Scientist: The target is a thioredoxin-like fold domain-containing protein from unclassified Chloroflexota, with this sequence: MEIKILCYRTPVCYSVWRVVQQAINQLSPQFPDADITINMIKDSTEIAKYTHNLLLPSLVINEKLICSGHIPSNEEVVAWLQVALATSGYQPVAMNG

The starting nanobody, numbered sequentially along its chain, is: QVQLQESGGGLVQAGGSLRLSCAKSGRTYVLYGMGWFRQAPGKEREFVAAIRQFDGSTNYADSVKGRFTILRDKGMNTAYLQMNSLEPEDTAVYYCAATTDDGPFPEAPKFWGQGTQVTVSS

Backbone model:
């Protein structure tokens, strides 16, 4: 599963990255074997593949534009990642080891 | 939850080189940062080097600048410490450390490896 963060300014990129990182780590006990990569995309040509109106920051999960024009909340990203993990074929496990 | 395992320690002559590795388990976890500390007998554990996940930025202790290089693979599942121009005072147990939070790092890592011995003979 691949997550792309579309952004120009480093402080905005960092803010989105932190929300995504925290959401992944909240879900990690349920999905210990998930293969998740995070890529920052600052190149305007690559960004244009996903959003022609340049509403940034944007979040792309498995090549699908999920949100644009704002920094998402922790709760939003957790919910989107749960759906994306299930769609990718991962099943949650019990939290006790 | 995050487990760290060091490897690559050993005995080396002064002026030699070693490369330490640290493997992270808990593959889904995204680290904020990863680093190396060392502890010589009878001394307090000291910071050596750190690297941050977000931008790959690095910090080094003054005592190792220019001699040691911290490296990582993509995704920071493995960190490396390339140690060149080793001196007897580099003799220590080297610990891998990491955190998932943006708290004081490198000052207060949350996860620690068991350590690997590095011995530099004169």
């Amino acid at each position: 599963m691949e997550i792309k963060i579309l952004c120009y300014r480093t402080p905005v990129c960092y803010s989105v990255w932190r929300v995504v990182q925290q959401a992944i780590n909240q879900l990690s006990p349920q999905f210990p074997d998930a293969d998740i990569t995070i890529n920052m995309i600052k190149d305007s040509t690559e960004i244009a593949k996903y959003t022609h109106n340049l509403l940034l920051p944007s979040l792309v999960i498995n090549e699908k534009l999920i949100c644009s024009g704002h920094i998402p909340s922790n709760e939003e990203v957790v919910a989107w990642l749960q759906v994306a993990l299930a769609t990718s074929g991962y099943q949650p496990v019990a939290m006790n080891g | 939850q995050v487990q760290l395992q060091e490897s690559g320690g050993g005995l080396v002559q002064a002026g030699g080189s070693l490369r330490l590795s640290c493997a992270k388990s808990g593959r889904t976890y995204v680290l904020y940062g990863m680093g190396w500390f060392r502890q010589a007998p009878g001394k307090e554990r000291e910071f050596v080097a750190a690297i941050r996940q977000f931008d790959g930025s690095t910090n080094y202790a003054d005592s190792v600048k220019g001699r040691f290089t911290i490296l990582r693979d993509k995704g920071m599942n493995t960190a490396y410490l390339q140690m060149n121009s080793l001196e007897p005072e580099d003799t220590a147990v080297y610990y891998c450390a990491a955190t998932t939070d943006d708290g004081p790092f490198p000052e207060a890592p949350k996860f620690w490896g068991q350590g690997t011995q590095v011995t530099v003979s004169s």

Colleague: All structures and binding outcomes here are computed predictions, not assay results.

Scientist: Should I prioritize Y29R when choosing which binders to make?

Colleague: There's no particular reason to, as predicted binding is about unchanged. In the binder's CDR1, Y29 rests against N25 and S28 on a target helix. Arginine keeps only S28, while neighboring binder T28 gains contact with the target's P32 and D33. The ring seems dispensable, and the starting design remains the parent.

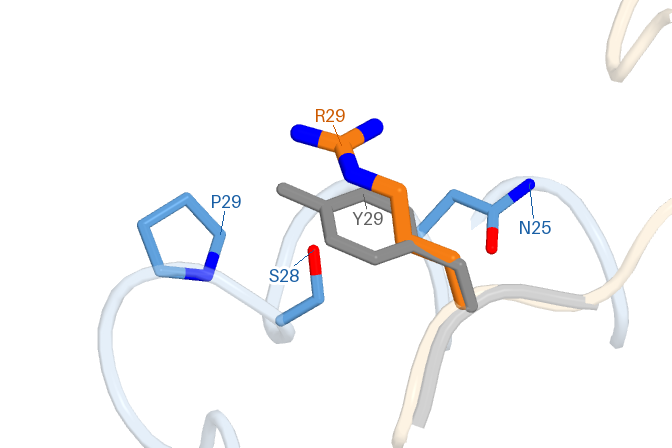
Y29R beside target N25, S28 and P29, with the old side chain gray, the new one orange and target residues blue. In every panel, a dashed line is a polar contact in that particular model; the text counts only contacts that most of the models share.

Scientist: Is Y29W/D101R harmful or helpful to the complex?

Colleague: Harmful, in the prediction. Tryptophan keeps the tyrosine's contacts and adds target P29. In CDR3, D101 only grazes target R18, and its replacement grazes Q21 instead. Turning a negative charge positive near R18 may be the cost, but the mutations aren't separated.

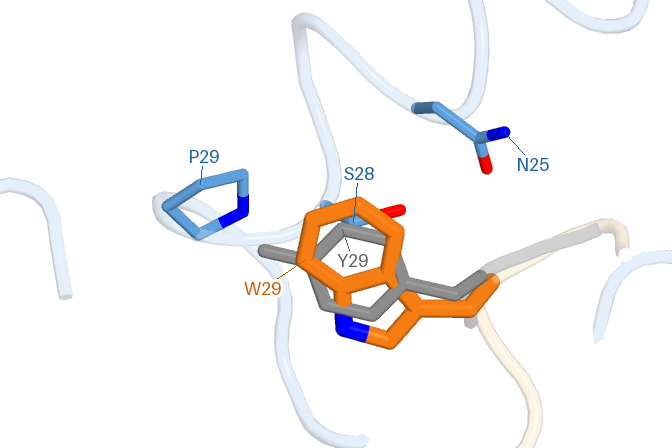
Y29W with target N25, S28 and P29.

Scientist: I'm worried V30S/D102Y might wreck binding. Should I be?

Colleague: Yes, binding is predicted to worsen greatly, and no reliable pose emerges. In the parent, CDR1's V30 nestles against target Q21, I24 and I38, its backbone hydrogen-bonding to Q21 and N25. CDR3's D102 forms a salt bridge with target R18. Serine gives up hydrophobic surface and tyrosine gives up the charge, so either could be responsible.

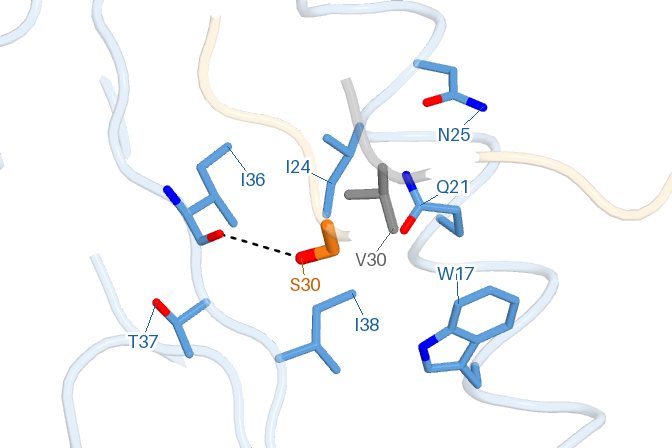
V30S with target W17, Q21, I24, N25 and I38 among the residues drawn.

Scientist: Does F54V render the binder less effective?

Colleague: No, it's predicted to be about equally effective. F54 in CDR2 covers a largely hydrophobic target patch of T10, C13, Y14, W17 and M40. Valine reaches only Y14 and W17, but binder R27 and T28 gain backbone hydrogen bonds to target P32, which may compensate. The parent keeps its phenylalanine.

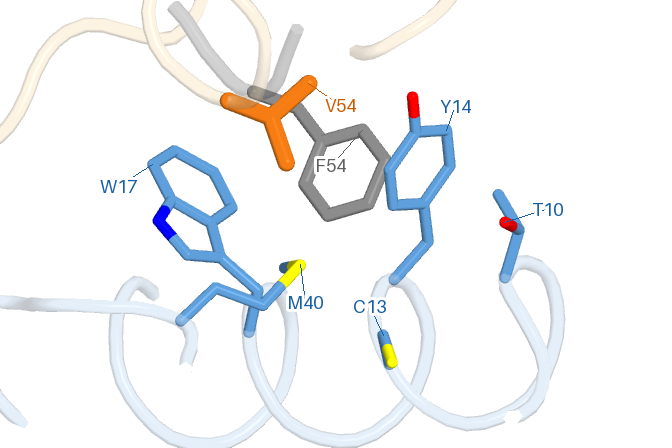
F54V with target T10, C13, Y14, W17 and M40.

Scientist: Does R27L/F54W retain, exceed or fall short of the parent's binding?

Colleague: It's predicted to fall short. R27 in CDR1 brushes target P32 and D35, whereas leucine brushes only P32 and has no charge to complement the aspartate. Tryptophan covers most of the phenylalanine's patch but misses C13, and binder Q53 comes off target W17. The larger ring may fit less well, though the leucine could equally be the cause.

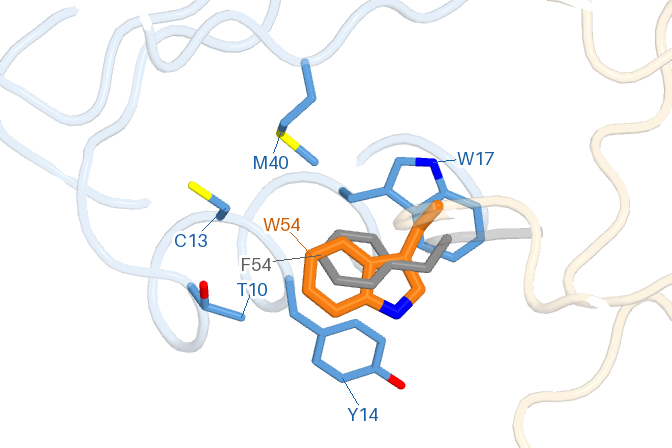
F54W with target T10, C13, Y14, W17 and M40.

Scientist: Would you prioritize Y29L/T100Q?

Colleague: No, predicted binding falls sharply. The parent has Y29 against target N25 and S28, and the backbone of CDR3's T100 hydrogen-bonded to target Q21. The variant has no dependable pose to compare. Since arginine is tolerated at 29, I'd suspect the longer side chain at 100, but that's an inference.

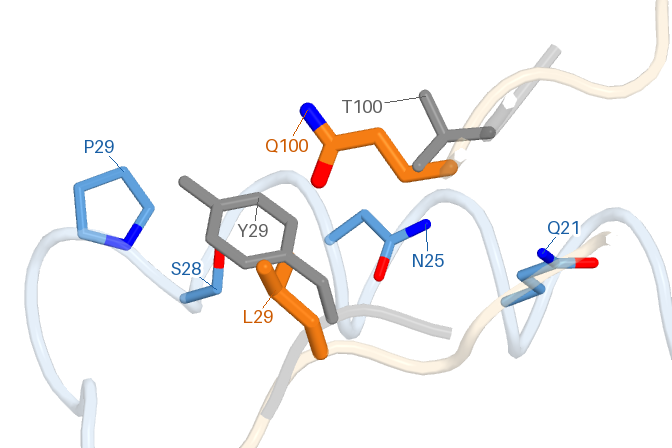
Y29L/T100Q with target Q21, N25, S28 and P29.

Scientist: Does Y32Q help or harm the complex?

Colleague: It's predicted to help, and it becomes the parent. Y32 in CDR1 lies against target Y14 and W17. Glutamine keeps both contacts and adds a hydrogen bond to Y14. Binder R27 and T28 also gain backbone hydrogen bonds to target P32, although T100 loses its bond to Q21 and Y29 leaves S28. A slimmer side chain may let the loop settle better.

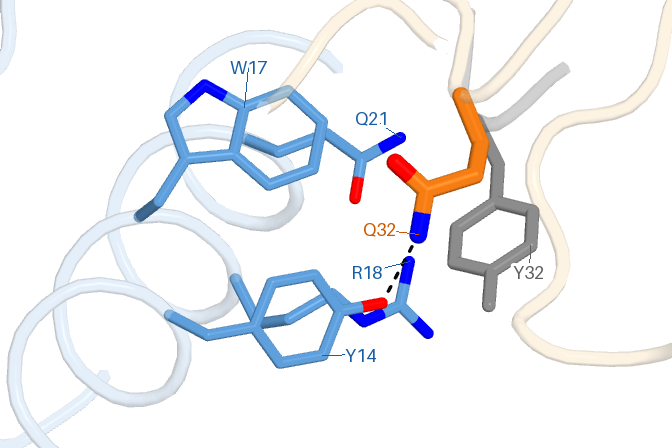
Y32Q with target Y14, W17, R18 and Q21.

Scientist: I'm concerned that G26P could ruin binding. Is that justified?

Colleague: No, it's expected to enhance binding, and it joins Y32Q in the parent. Glycine at the start of CDR1 hardly meets P32 in the target's loop, while proline sits against it. Proline also restricts the backbone, which may steady the neighboring binder residues that hydrogen-bond to that loop.

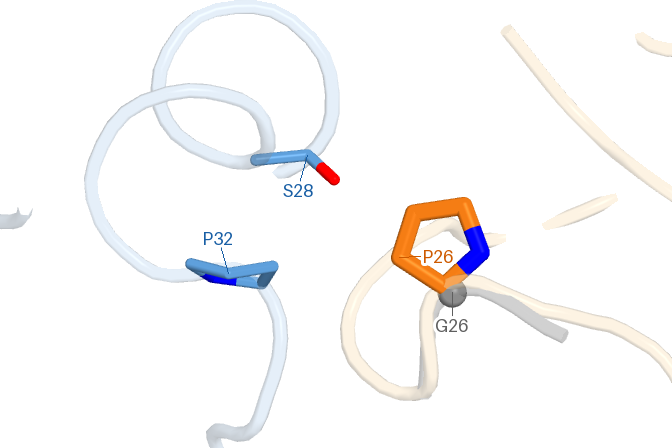
G26P with target S28 and P32.

Scientist: Does V30Y/Q32L make the binder less effective?

Colleague: Yes, far less effective in the prediction. Tyrosine keeps the valine's contacts with target W17, Q21, I24 and N25, and adds packing and a hydrogen bond at I38. Leucine touches target W17 and R18 but loses the glutamine's bond to Y14, and binder T28 slips off target A34. Those contacts don't explain so large a drop. Crowding is possible, but neither mutation can be singled out.

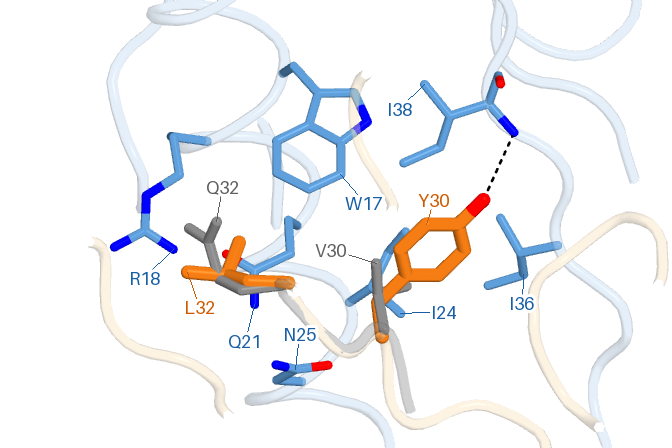
V30Y/Q32L with target W17, R18, Q21, I24, N25, I36 and I38.

Scientist: How does Q32A/P109V compare with the parent?

Colleague: It exceeds the parent's predicted binding, so both mutations carry forward. Alanine only skims target W17 and Q21 and gives up the bond to Y14, so that bond isn't essential. Position 109 in CDR3 makes no lasting target contact as either proline or valine. Binder R27 gains target A34, and the salt bridge to target R18 passes from binder D102 to D101. The loops may be settling differently, through either mutation or both.

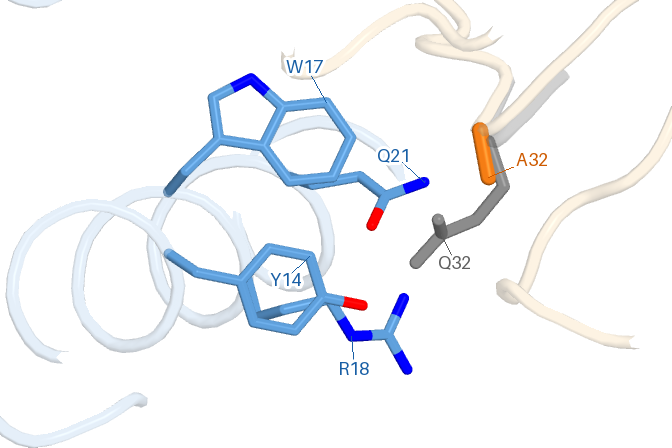
Q32A with target Y14, W17, R18 and Q21.

Scientist: Does Y29V deserve priority?

Colleague: Not particularly, since predicted binding stays about level. Tyrosine leans on target N25, while valine just brushes N25 and S28. Binder R27 loses target A34 and D35, and D101 loses its salt bridge, at little apparent cost. Again the ring looks optional, though the parent keeps it.

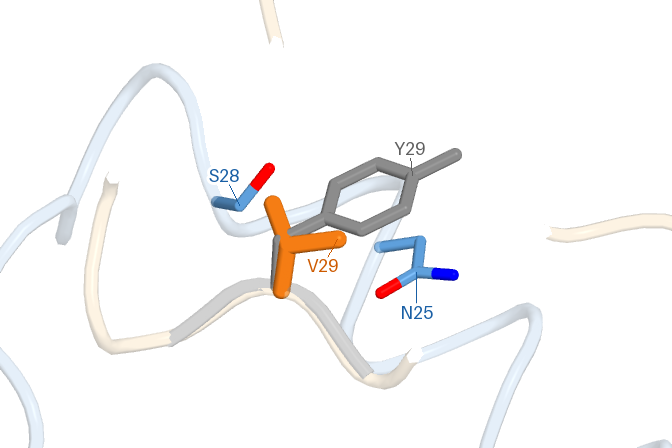
Y29V with target N25 and S28.

Scientist: Is L31Y helpful or harmful?

Colleague: It's modelled as harmful. Both leucine and tyrosine at this CDR1 position make only glancing contact with target W17 and Q21, so the ring adds nothing there. Meanwhile binder R27 comes away from target A34 and D35. That also happens with Y29V, which is neutral, so the contacts leave this decline unexplained.

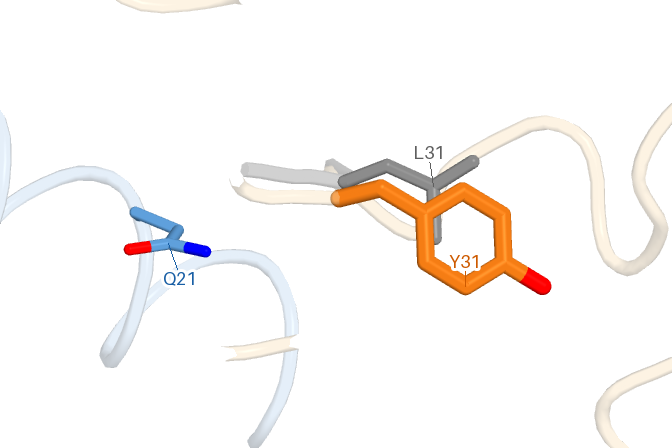
L31Y with target Q21.

Scientist: Should I worry about R52G/F54R?

Colleague: Yes, binding is predicted to worsen. R52 in CDR2 grazes target Y14, and glycine loses even that. Arginine at 54 keeps target Y14 and W17, abandons T10, C13 and M40, and brings a positive charge near target R18. Binder T100 and D102 lose hydrogen bonds to R18 and Y14, respectively. Valine tolerates the same reduced coverage, so I'd suspect charge repulsion or a loop loosened by glycine.

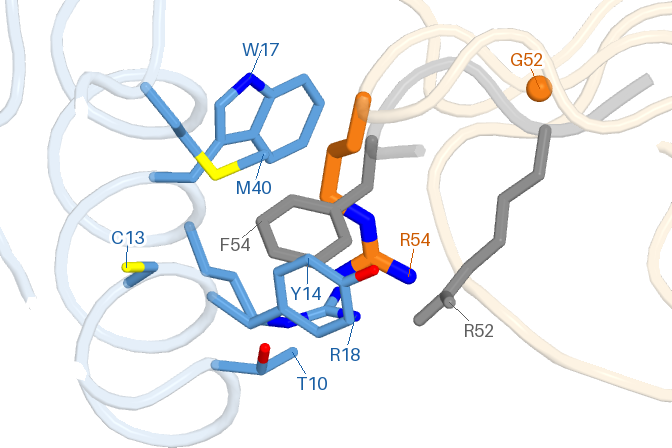
R52G/F54R with target T10, C13, Y14, W17, R18 and M40.

Scientist: Does T100R leave the binder less effective?

Colleague: Yes, according to the prediction. The backbone of T100 hydrogen-bonds to target R18 and Q21, whereas arginine holds no stable contact. Binder D102 also loses target Y14, though R27 gains a salt bridge to target D35. A long, positive side chain may push CDR3 away from R18. A problem with length would fit the earlier T100Q variant too.

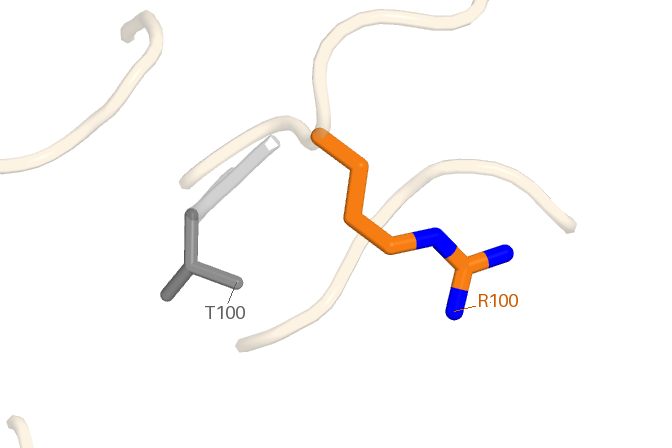
T100R, with the old binder laid onto the new pose and no target residue close enough to draw.

Scientist: Does V30M match, exceed or fall short of the parent?

Colleague: It roughly matches it in predicted binding, so valine stays. Methionine preserves the backbone bonds to target Q21 and N25 and the packing against Q21, I24 and I38. It also reaches target W17, and binder R27 gains a salt bridge to D35. The site seems to accept a flexible hydrophobic side chain without rewarding the extra reach.

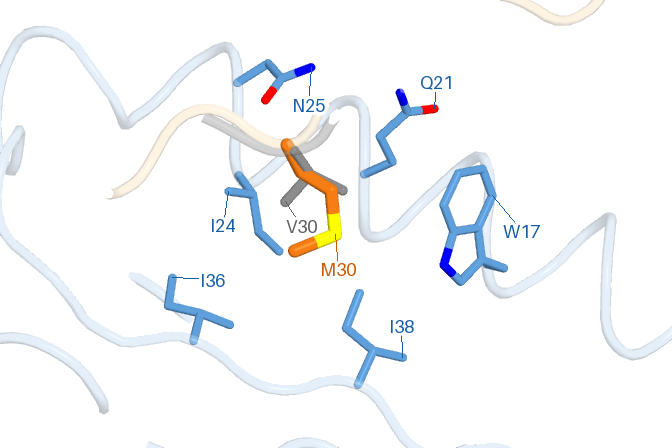
V30M with target W17, Q21, I24, N25, I36 and I38.

Scientist: Should T28L/Y29L be a priority?

Colleague: No, predicted binding drops steeply. Binder T28 hydrogen-bonds to the target's loop backbone from F31 through A34. Leucine has no hydroxyl, and those bonds vanish, replaced by packing on target I24, S28, F31, A34 and I36 and a backbone bond to S28. L29 scarcely touches target N25 and S28, and binder R27 loses target D33 and A34. Losing the threonine is the likelier cause, given the tolerance at 29, but Y29L never appears alone and is in another much poorer variant.

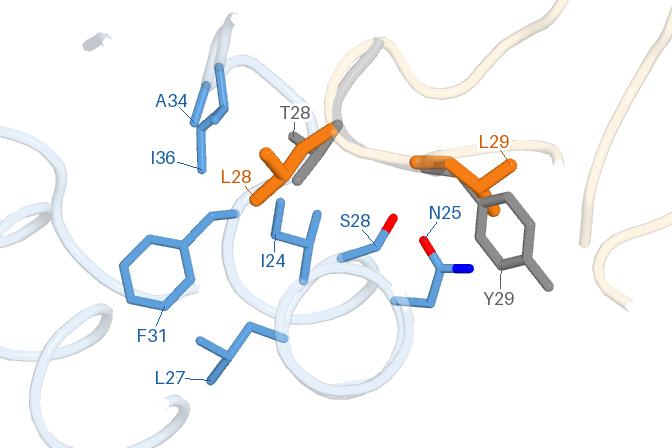
T28L/Y29L with target I24, N25, L27, S28, F31, A34 and I36.

Scientist: Which design comes out best overall?

Colleague: The one carrying G26P/Y32A/P109V, which has a confidently modelled interface and far better predicted binding than the start. Its sequence is: QVQLQESGGGLVQAGGSLRLSCAKSPRTYVLAGMGWFRQAPGKEREFVAAIRQFDGSTNYADSVKGRFTILRDKGMNTAYLQMNSLEPEDTAVYYCAATTDDGPFPEAVKFWGQGTQVTVSS

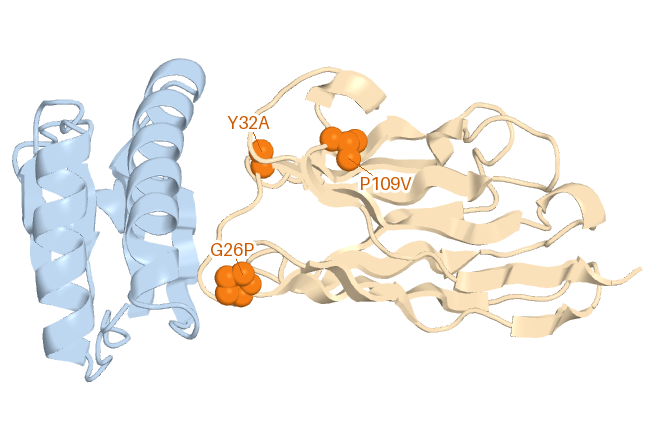
The final complex, with the target pale blue, the binder pale orange and side chains that differ from the start as orange spheres.

Scientist: So what does this target want from a binder?

Colleague: The predictions favor a CDR1 fitted closely to the target's F31 to A34 loop and the helix before it. That means proline at binder position 26 against target P32, R27 along the loop, and threonine at 28 hydrogen-bonding to its backbone. Position 30 suits valine or methionine against target I24 and I38, with its backbone bonded to Q21 and N25. Position 29 is more forgiving, and 32 does well with glutamine, or with alanine alongside V109.

In CDR2, they favor a hydrophobic residue at 54, phenylalanine or valine, against target Y14 and W17. In CDR3, they favor the compact T100 and the acidic D101 and D102 facing target R18 and Y14.

They argue against tyrosine at 31, long side chains at 100 and new positive charge near target R18. Losing the hydroxyl at 28, or putting serine or tyrosine at 30, also looks risky, though that evidence comes only from paired mutations.